Design review of a minibinder against a redoxin domain-containing protein

The target was a redoxin domain-containing protein from Alphaproteobacteria, possibly a single domain of it.

Target sequence: MYSRTITIVFLLAFSIALRAAGNPLAPSDMAPNFTAMTSTDSPFELENFRGQWVVFEWTNHECPYVRKHYSSGNMQKTQRLITEDGGIWVSIISSAPGKQGYVTPEEANQLTASRGVYADMILLDPSGEIGRLYMAKTTPQMFLINPAGYIEYMGAIDDKPSSRQASLTGAKNYVLNAWEAAKAGKEINPKVTKPYGCTVKY

Starting binder sequence: MSRKRRRLLKKLKRKVRRRLRRYKRKFGSLNTKKAKEYVAKKILKLTKRFMRKYGLPAFFEVQANRITRRYLGL

Here is the predicted structure of the unmutated complex.
């Protein structure tokens, strides 16, 4: 227990430097550990969630691609199905101050209430450090992390790279499919997809 | 998670459930959006106070919020 916790902390610091040099994440990689503050002013550390499935959603409430999923209820339904089935949903906002999608903690909480969100917590990353650590490129961008801390899926929310709400008809939800396969002990396929959306506003 | 943190989690869950039952008795029902928001806010305040007392991370808040959402039908 002691050695793994200390090793992860040192590897995170070392890994941050290496990832800044362009080493990409892939399925089966250990999800990089990090610390952050939630919009409710609670300290978050990914390592504390070992034993739980964790979903990361990079998001920007002003992005038309994100709005497609929230105004339709598709994102909330995806969140609800996973969280009611035991998964932990963590939404991450990496928009810099003054950029599209930037929110204060209070604004994040108001959005949670007004949109009927089922995410367990909202992490605020105004420096972009966490987004850059994960090489997050677009909103929405998704990661599924298993109870041992390894990435099982990463990429888009679904197979329709459009901001139009009509594109949801017949869409294949990659995150729900990955969740269902993982919970059934089945192979996740695909394990990686190209995310779509607005660029993260670093 | 340490053995101490597991015991604290059980204690927090008991406090949250007890407070939720008290609110249901006080209000008779918790069916309106306004009542649910009020109770959820109060449970969060209790949870944050407990977390500050013991230096506990966001995992505890998640667990308390889950109990609360299930109880309120959210």

All structures and binding outcomes here were computed, and none was tested experimentally.

The first round changed binder leucine 46 to phenylalanine, alanine 58 to leucine and phenylalanine 59 to tyrosine. Leu46, in helix 2, had no steady target contact. In helix 3, Ala58 touched target Phe44 and made a backbone hydrogen bond with Pro43, while Phe59 lay against target Phe49 and Gln52. These mutations improved the predicted affinity and became the baseline. Leu58 nestled against target Phe44, Phe49 and Met121, Tyr59 met Gln52 and Ile88, and Phe46 stayed off the target. Filling that hydrophobic patch plausibly outweighed losing the backbone bond and the contacts of binder Lys48, Pro57 and Val62 with target Ser42, Asn48 and Met121, respectively, though no mutation was isolated.

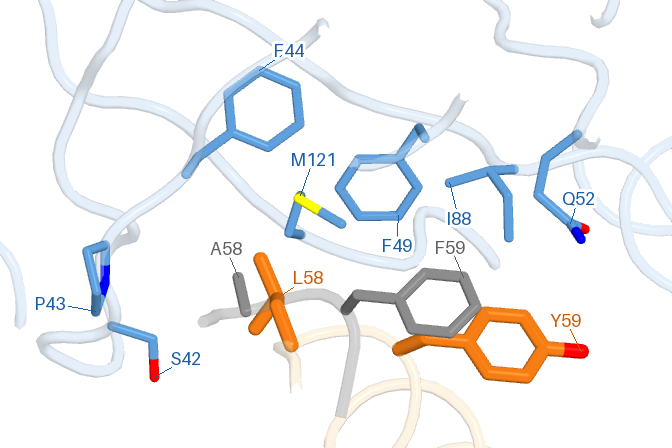
Alanine 58 to leucine and phenylalanine 59 to tyrosine near target Phe44, Phe49, Gln52, Ile88 and Met121, with old side chains gray, new ones orange and target residues blue. These views use one predicted model apiece and draw its polar contacts as dashes; some don't hold up in repeat predictions, and the text doesn't count them.

Round two changed arginine 69 to alanine, in helix 3, where the arginine hydrogen-bonded to the backbone of target Ala119. The binder's modelled hold loosened. Ala69 made no lasting contact, presumably because a methyl group can neither reach that loop nor donate a hydrogen bond.

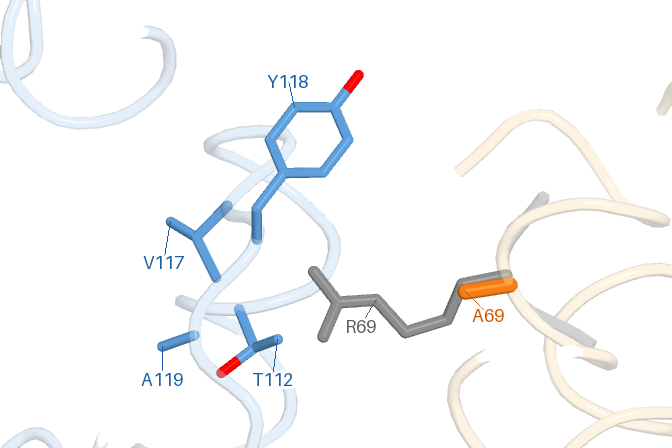
Arginine 69 to alanine beside target Val117, Tyr118 and Ala119.

Round three changed tyrosine 59 to aspartate and arginine 66 to glutamate. Tyr59 rested on target Gln52 and Ile88. Arg66, in helix 3, formed a salt bridge with target Asp120 and hydrogen bonds to the backbone of Thr83 and Gly87. On this prediction, the pair would make binding much weaker. No reliable complex emerged. Losing the ring and placing an acid near Asp120 could both have contributed.

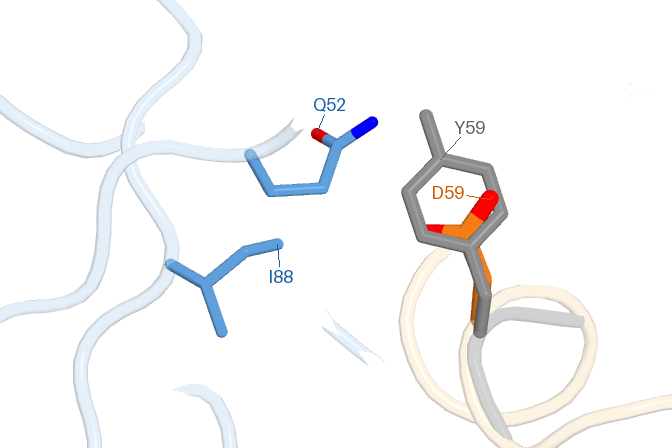
Tyrosine 59 to aspartate, overlaid on the baseline pose near target Gln52 and Ile88.

Round four changed leucine 58 to tyrosine, arginine 66 to asparagine and arginine 69 to tryptophan. Leu58 occupied the target's hydrophobic patch, and the arginines engaged target Asp120 and nearby backbone. Predicted affinity was severely compromised, and the binder's placement became uncertain. Tyrosine may have crowded the patch, and neither arginine replacement kept the charge.

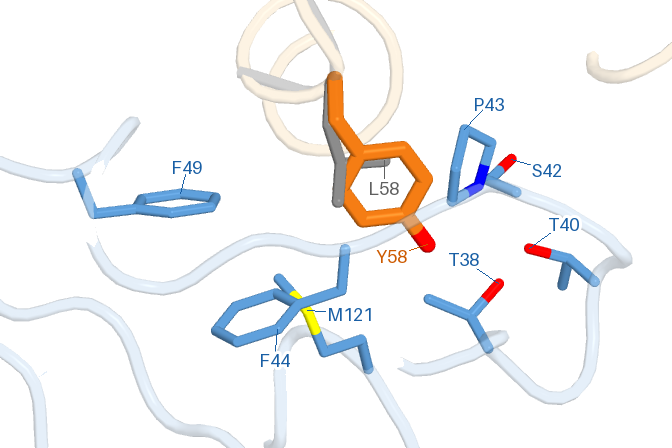
Leucine 58 to tyrosine, overlaid on the baseline pose near target Phe44, Phe49 and Met121.

Round five changed glutamate 61 to proline and arginine 66 to glutamate. Glu61, in helix 3, hydrogen-bonded to target Thr40 and Ser42, while Arg66 paired with target Asp120. The computed hold loosened sharply, leaving no trustworthy pose. Proline probably disturbed the helix as well as removing those bonds, and the charge reversal likely added repulsion.

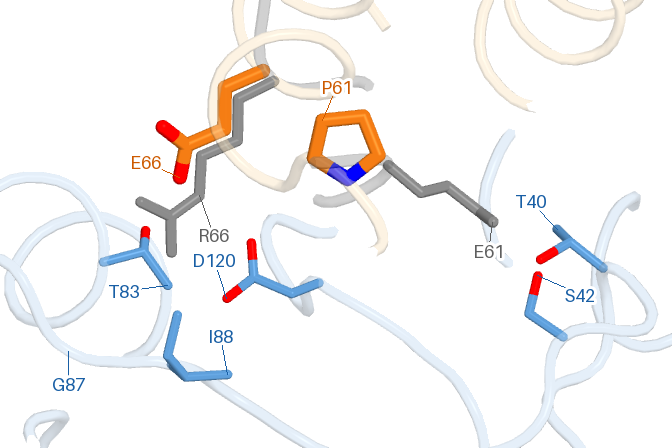
Glutamate 61 to proline and arginine 66 to glutamate, overlaid on the baseline pose near target Thr40, Ser42 and Asp120.

Round six changed leucine 44 to tyrosine and lysine 48 to threonine, both in helix 2. Leu44 leaned on target Thr40, and Lys48 hydrogen-bonded to the backbone of Thr40 and Asp41. The prediction was for far weaker binding, with no dependable docking. Threonine was probably too short to replace lysine, and tyrosine may have been too bulky.

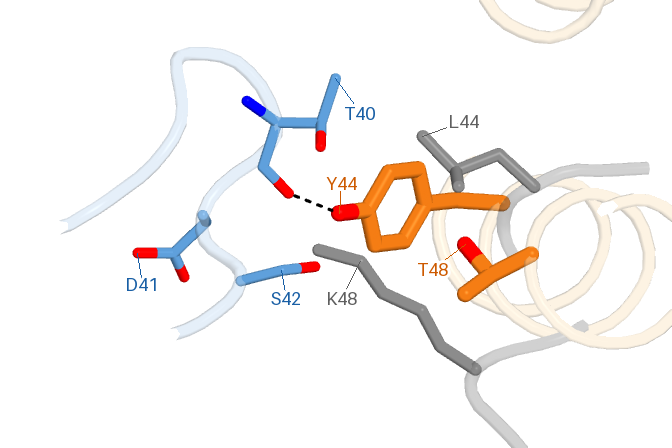
Leucine 44 to tyrosine and lysine 48 to threonine beside target Thr40, Asp41 and Ser42.

Round seven changed only arginine 66 to lysine, at the contact with target Asp120, Thr83 and Gly87. Even with the charge retained, predicted affinity was badly compromised and the pose was unresolved. This suggested that the site needed arginine's broad guanidinium group, which can engage a carboxylate and backbone carbonyls at once.

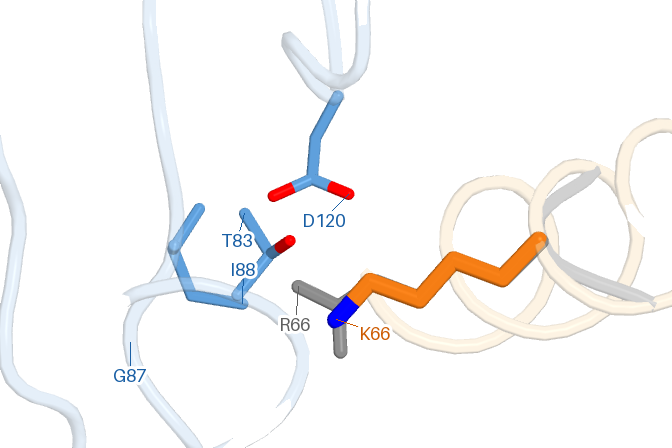
Arginine 66 to lysine, overlaid on the baseline pose near target Thr83, Gly87 and Asp120.

Round eight changed lysine 48 to glutamate and leucine 58 to alanine. Lys48 bonded to the backbone of target Thr40 and Asp41, and Leu58 covered target Phe44, Phe49 and Met121. The modelled hold loosened greatly, and no convincing complex formed. Glutamate cannot ordinarily donate hydrogen bonds to carbonyls, and alanine likely left the patch underfilled.

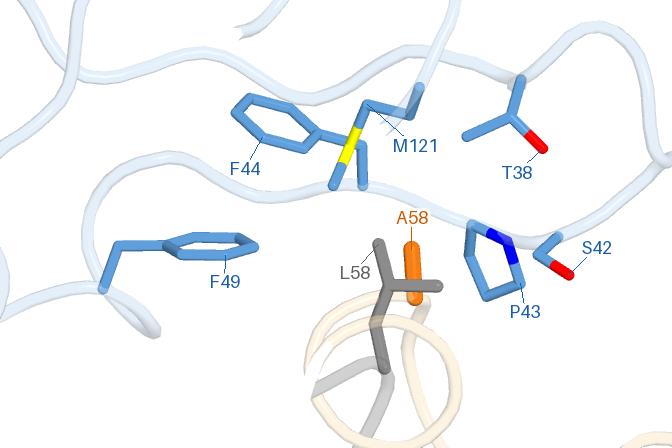
Leucine 58 to alanine near target Phe44, Phe49 and Met121.

Round nine changed lysine 48 to threonine, leucine 58 to phenylalanine and leucine 74 to phenylalanine. Lys48 and Leu58 held the target's Thr40 loop and hydrophobic patch, while the terminal Leu74 had no steady partner. Binding was predicted to be much weaker, without a reliable pose. The lost lysine bonds could have sufficed, so Phe58 could not be judged separately.

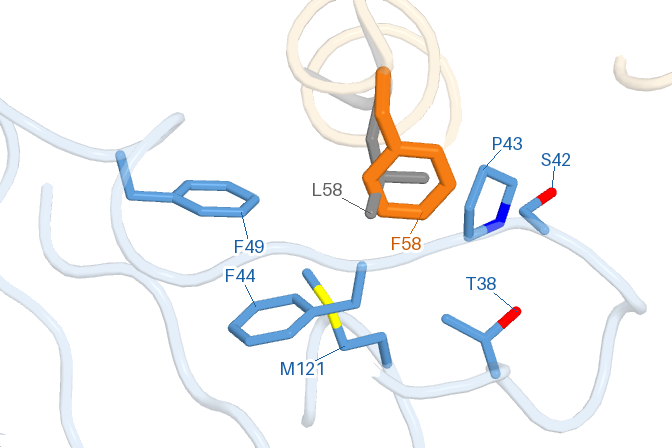
Leucine 58 to phenylalanine near target Phe44, Phe49 and Met121.

Round ten changed phenylalanine 46 to alanine, leucine 58 to alanine and arginine 66 to histidine. Phe46 lay off the interface, Leu58 sat on the target's hydrophobic patch, and Arg66 bridged to target Asp120. Computed affinity fell steeply, and docking was uncertain. Histidine, shorter and mostly neutral, was probably a poor substitute for arginine, compounding the reduced packing.

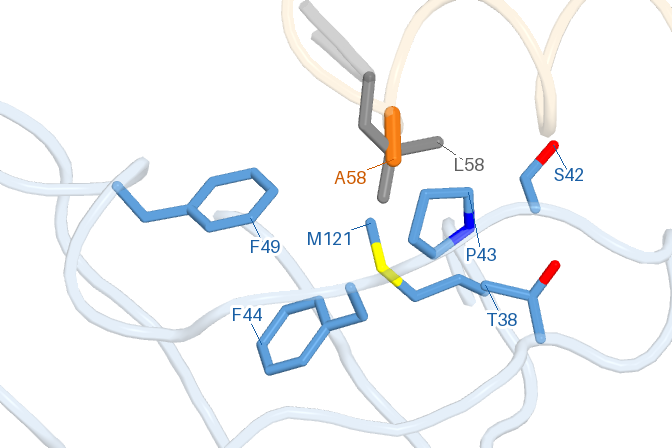
Leucine 58 to alanine beside target Pro43, Phe44, Phe49 and Met121.

Round eleven changed leucine 58 to valine, glutamate 61 to serine and arginine 69 to leucine. The originals contacted the target's hydrophobic patch, Thr40 and Ser42, and Ala119, respectively. The predicted hold loosened drastically, with no credible pose. Every replacement was shorter and may have failed to reach its partners.

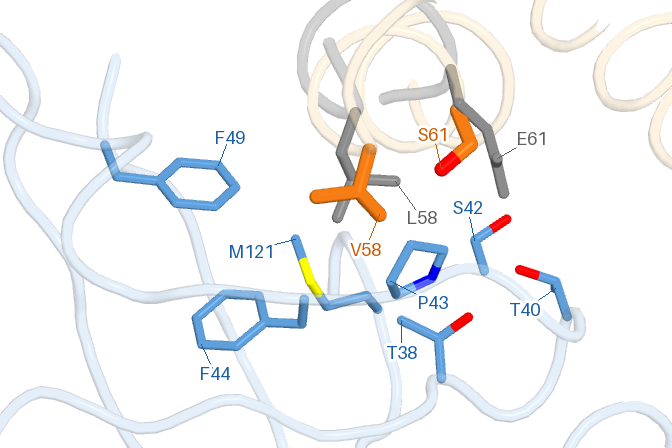
Leucine 58 to valine and glutamate 61 to serine near target Thr40, Ser42, Phe44 and Phe49.

Round twelve changed lysine 33 to leucine, in helix 2, where the lysine had no steady target contact. On this prediction, binding would be stronger, and the variant became the baseline. Leu33 settled against Ala113 and Ser114 on a target helix, and binder Glu37 also gained contact with Ala113. A nonpolar side chain probably suited these small, uncharged residues better than lysine had.

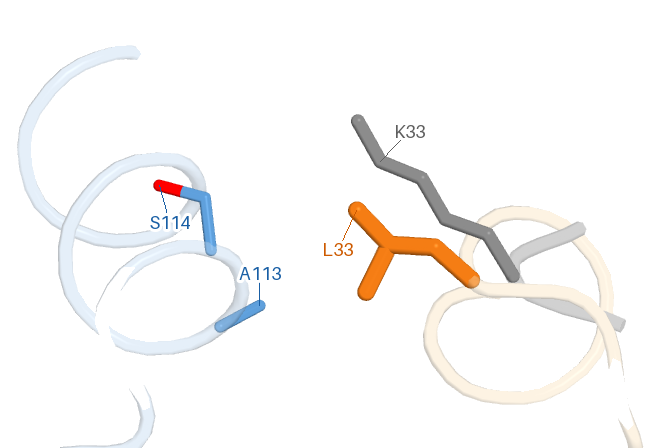
Lysine 33 to leucine beside target Ala113 and Ser114.

Round thirteen changed glutamate 61 to glutamine and arginine 66 to aspartate. Glu61 bonded to target Thr40 and Ser42, and Arg66 to target Gly87 and Asp120. Predicted affinity was heavily compromised, and the binder could not be placed reliably. An acid facing Asp120 was the likelier cause, leaving the effect of glutamine unknown.

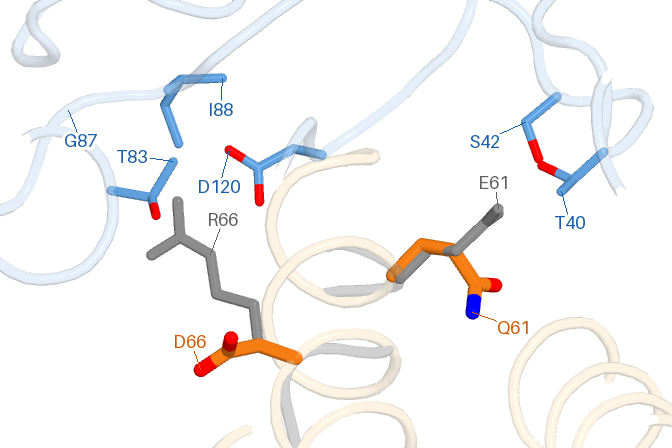
Glutamate 61 to glutamine and arginine 66 to aspartate, overlaid on the baseline pose near target Thr40, Ser42 and Asp120.

Round fourteen changed glutamate 37 to methionine and glutamine 63 to methionine. Glu37, in helix 2, touched target Ala113, while Gln63, in helix 3, had no regular partner. The modelled hold tightened, and both mutations entered the baseline. Met37 spanned target Gln110 and Ala113, whereas Met63 only grazed Ile88. Added nonpolar packing at position 37 seemed the likelier contributor, but it was not tested alone.

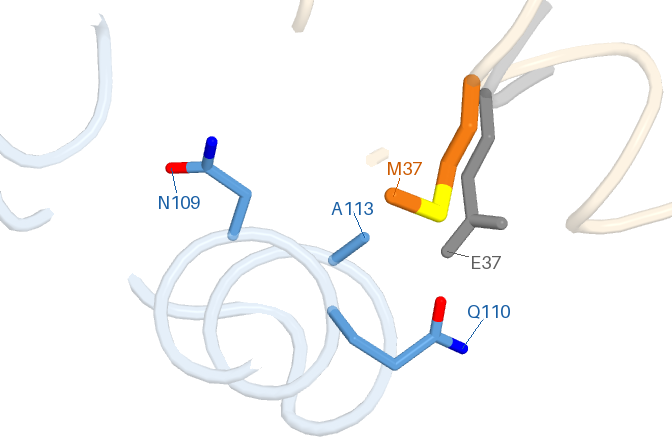
Glutamate 37 to methionine near target Asn109, Gln110 and Ala113.

Round fifteen changed methionine 51 to glutamine and leucine 58 to alanine. Met51, in helix 2, lay off the interface, and Leu58 contacted target Phe44, Phe49 and Met121. Binding was predicted to be far weaker. Ala58 merely brushed target Pro43 and Phe49, and Gln51 found no partner. Binder Leu33 also lost target Ala113 and Ser114, and Met37 lost Gln110. Underfilling the patch may have shifted the whole binder, though Gln51 could have affected its fold.

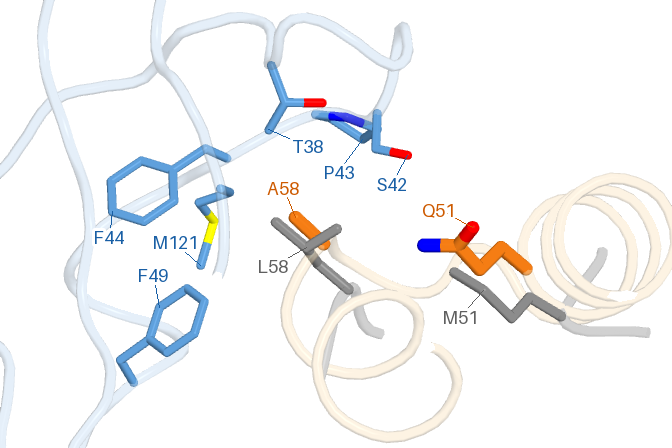
Leucine 58 to alanine and methionine 51 to glutamine, shown with target Pro43, Phe44, Phe49 and Met121.

Round sixteen changed leucine 33 to valine, where the leucine rested on target Ala113 and Ser114. Predicted affinity was roughly conserved, and the baseline kept leucine. Val33 only skimmed target Gln110 and Ala113, but binder Met37, Arg66 and Leu74 gained packing against target Asn109, Thr83 and Ala113, respectively. Those adjustments may have compensated for the smaller side chain.

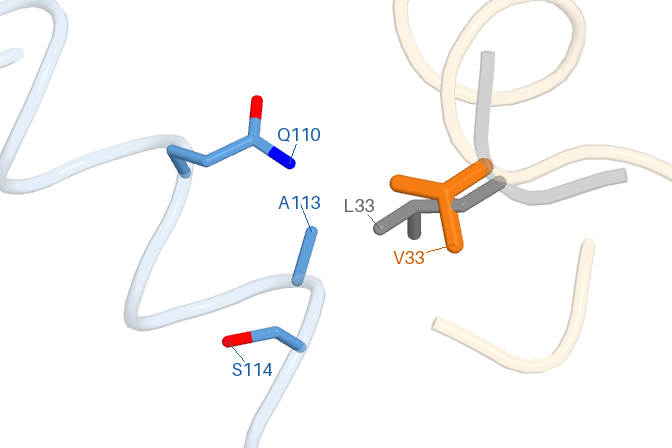
Leucine 33 to valine near target Gln110, Ala113 and Ser114.

Round seventeen changed arginine 69 to proline. The arginine by then hydrogen-bonded to the backbone of target Val117 and Ala119. The computed hold loosened greatly. Pro69 had no steady contact, although binder Leu74 reached target Ala113. Proline lost the bonds, as alanine had, and probably also distorted helix 3.

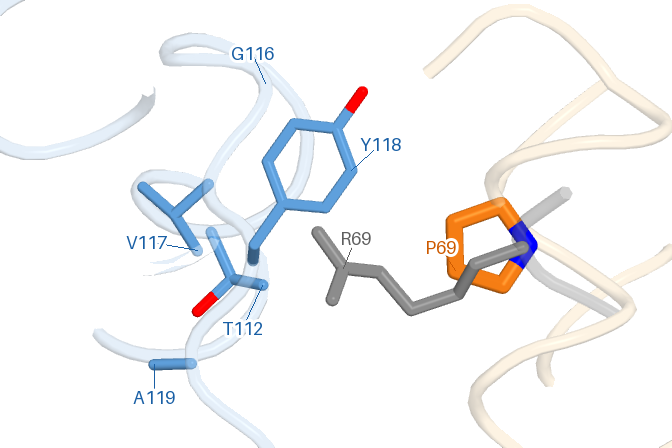
Arginine 69 to proline beside target Val117, Tyr118 and Ala119.

Round eighteen changed leucine 8 to lysine, methionine 37 to arginine and tyrosine 59 to phenylalanine. Leu8, in helix 1, had no steady target contact, Met37 lay on target Gln110 and Ala113, and Tyr59 on Gln52 and Ile88. On this prediction, binding would be weaker. Arg37 kept the packing and added a salt bridge to target Glu106, Phe59 retained only Ile88, and Lys8 stayed off the target. Losing Gln52 may have mattered, but the contacts did not clearly explain the decline.

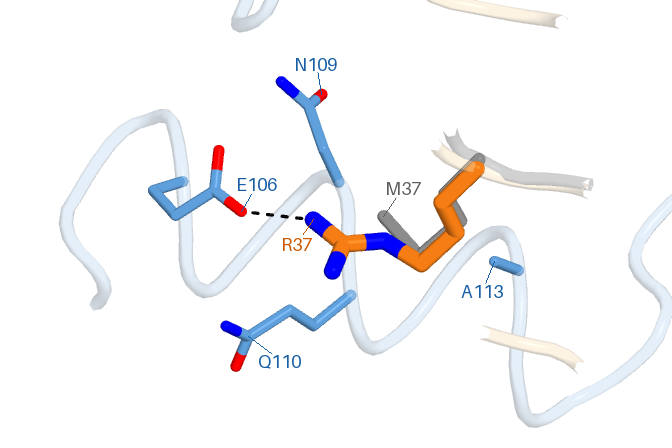
Methionine 37 to arginine near target Glu106, Gln110 and Ala113.

The best design came from round fourteen and carried Leu33, Met37, Phe46, Leu58, Tyr59 and Met63. Its interface was confidently modelled, and its predicted binding was far better than that of the starting design.

Final binder sequence: MSRKRRRLLKKLKRKVRRRLRRYKRKFGSLNTLKAKMYVAKKILKFTKRFMRKYGLPLYFEVMANRITRRYLGL

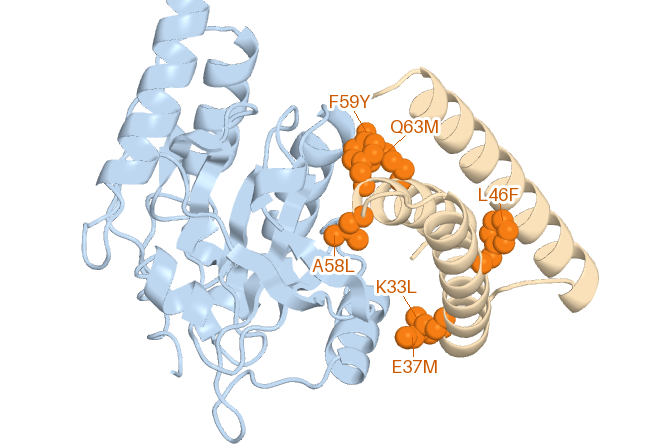
The final complex, with the target pale blue, the binder pale orange and side chains that differ from the start as orange spheres.

The predictions favored a binder that combined hydrophobic packing with long polar side chains reaching the target's loops. The clearest requirements were arginine at binder position 66, against target Asp120 and Gly87, and arginine at 69, against the backbone of Val117 and Ala119. Leucine was favored at 58 for target Phe44, Phe49 and Met121, with tyrosine at 59 for Gln52 and Ile88. Binder Leu44, Lys48 and Glu61 held the target around Thr40 and Ser42, although these positions, like 58 and 59, were only changed in combination. Along the target helix from Gln110 to Ser114, the predictions favored leucine or valine at 33 and, less certainly, methionine at 37. They argued against replacing Arg66 even with lysine, placing acids near target Asp120, shrinking or enlarging Leu58, shortening the hydrogen-bonding side chains, and putting proline in helix 3.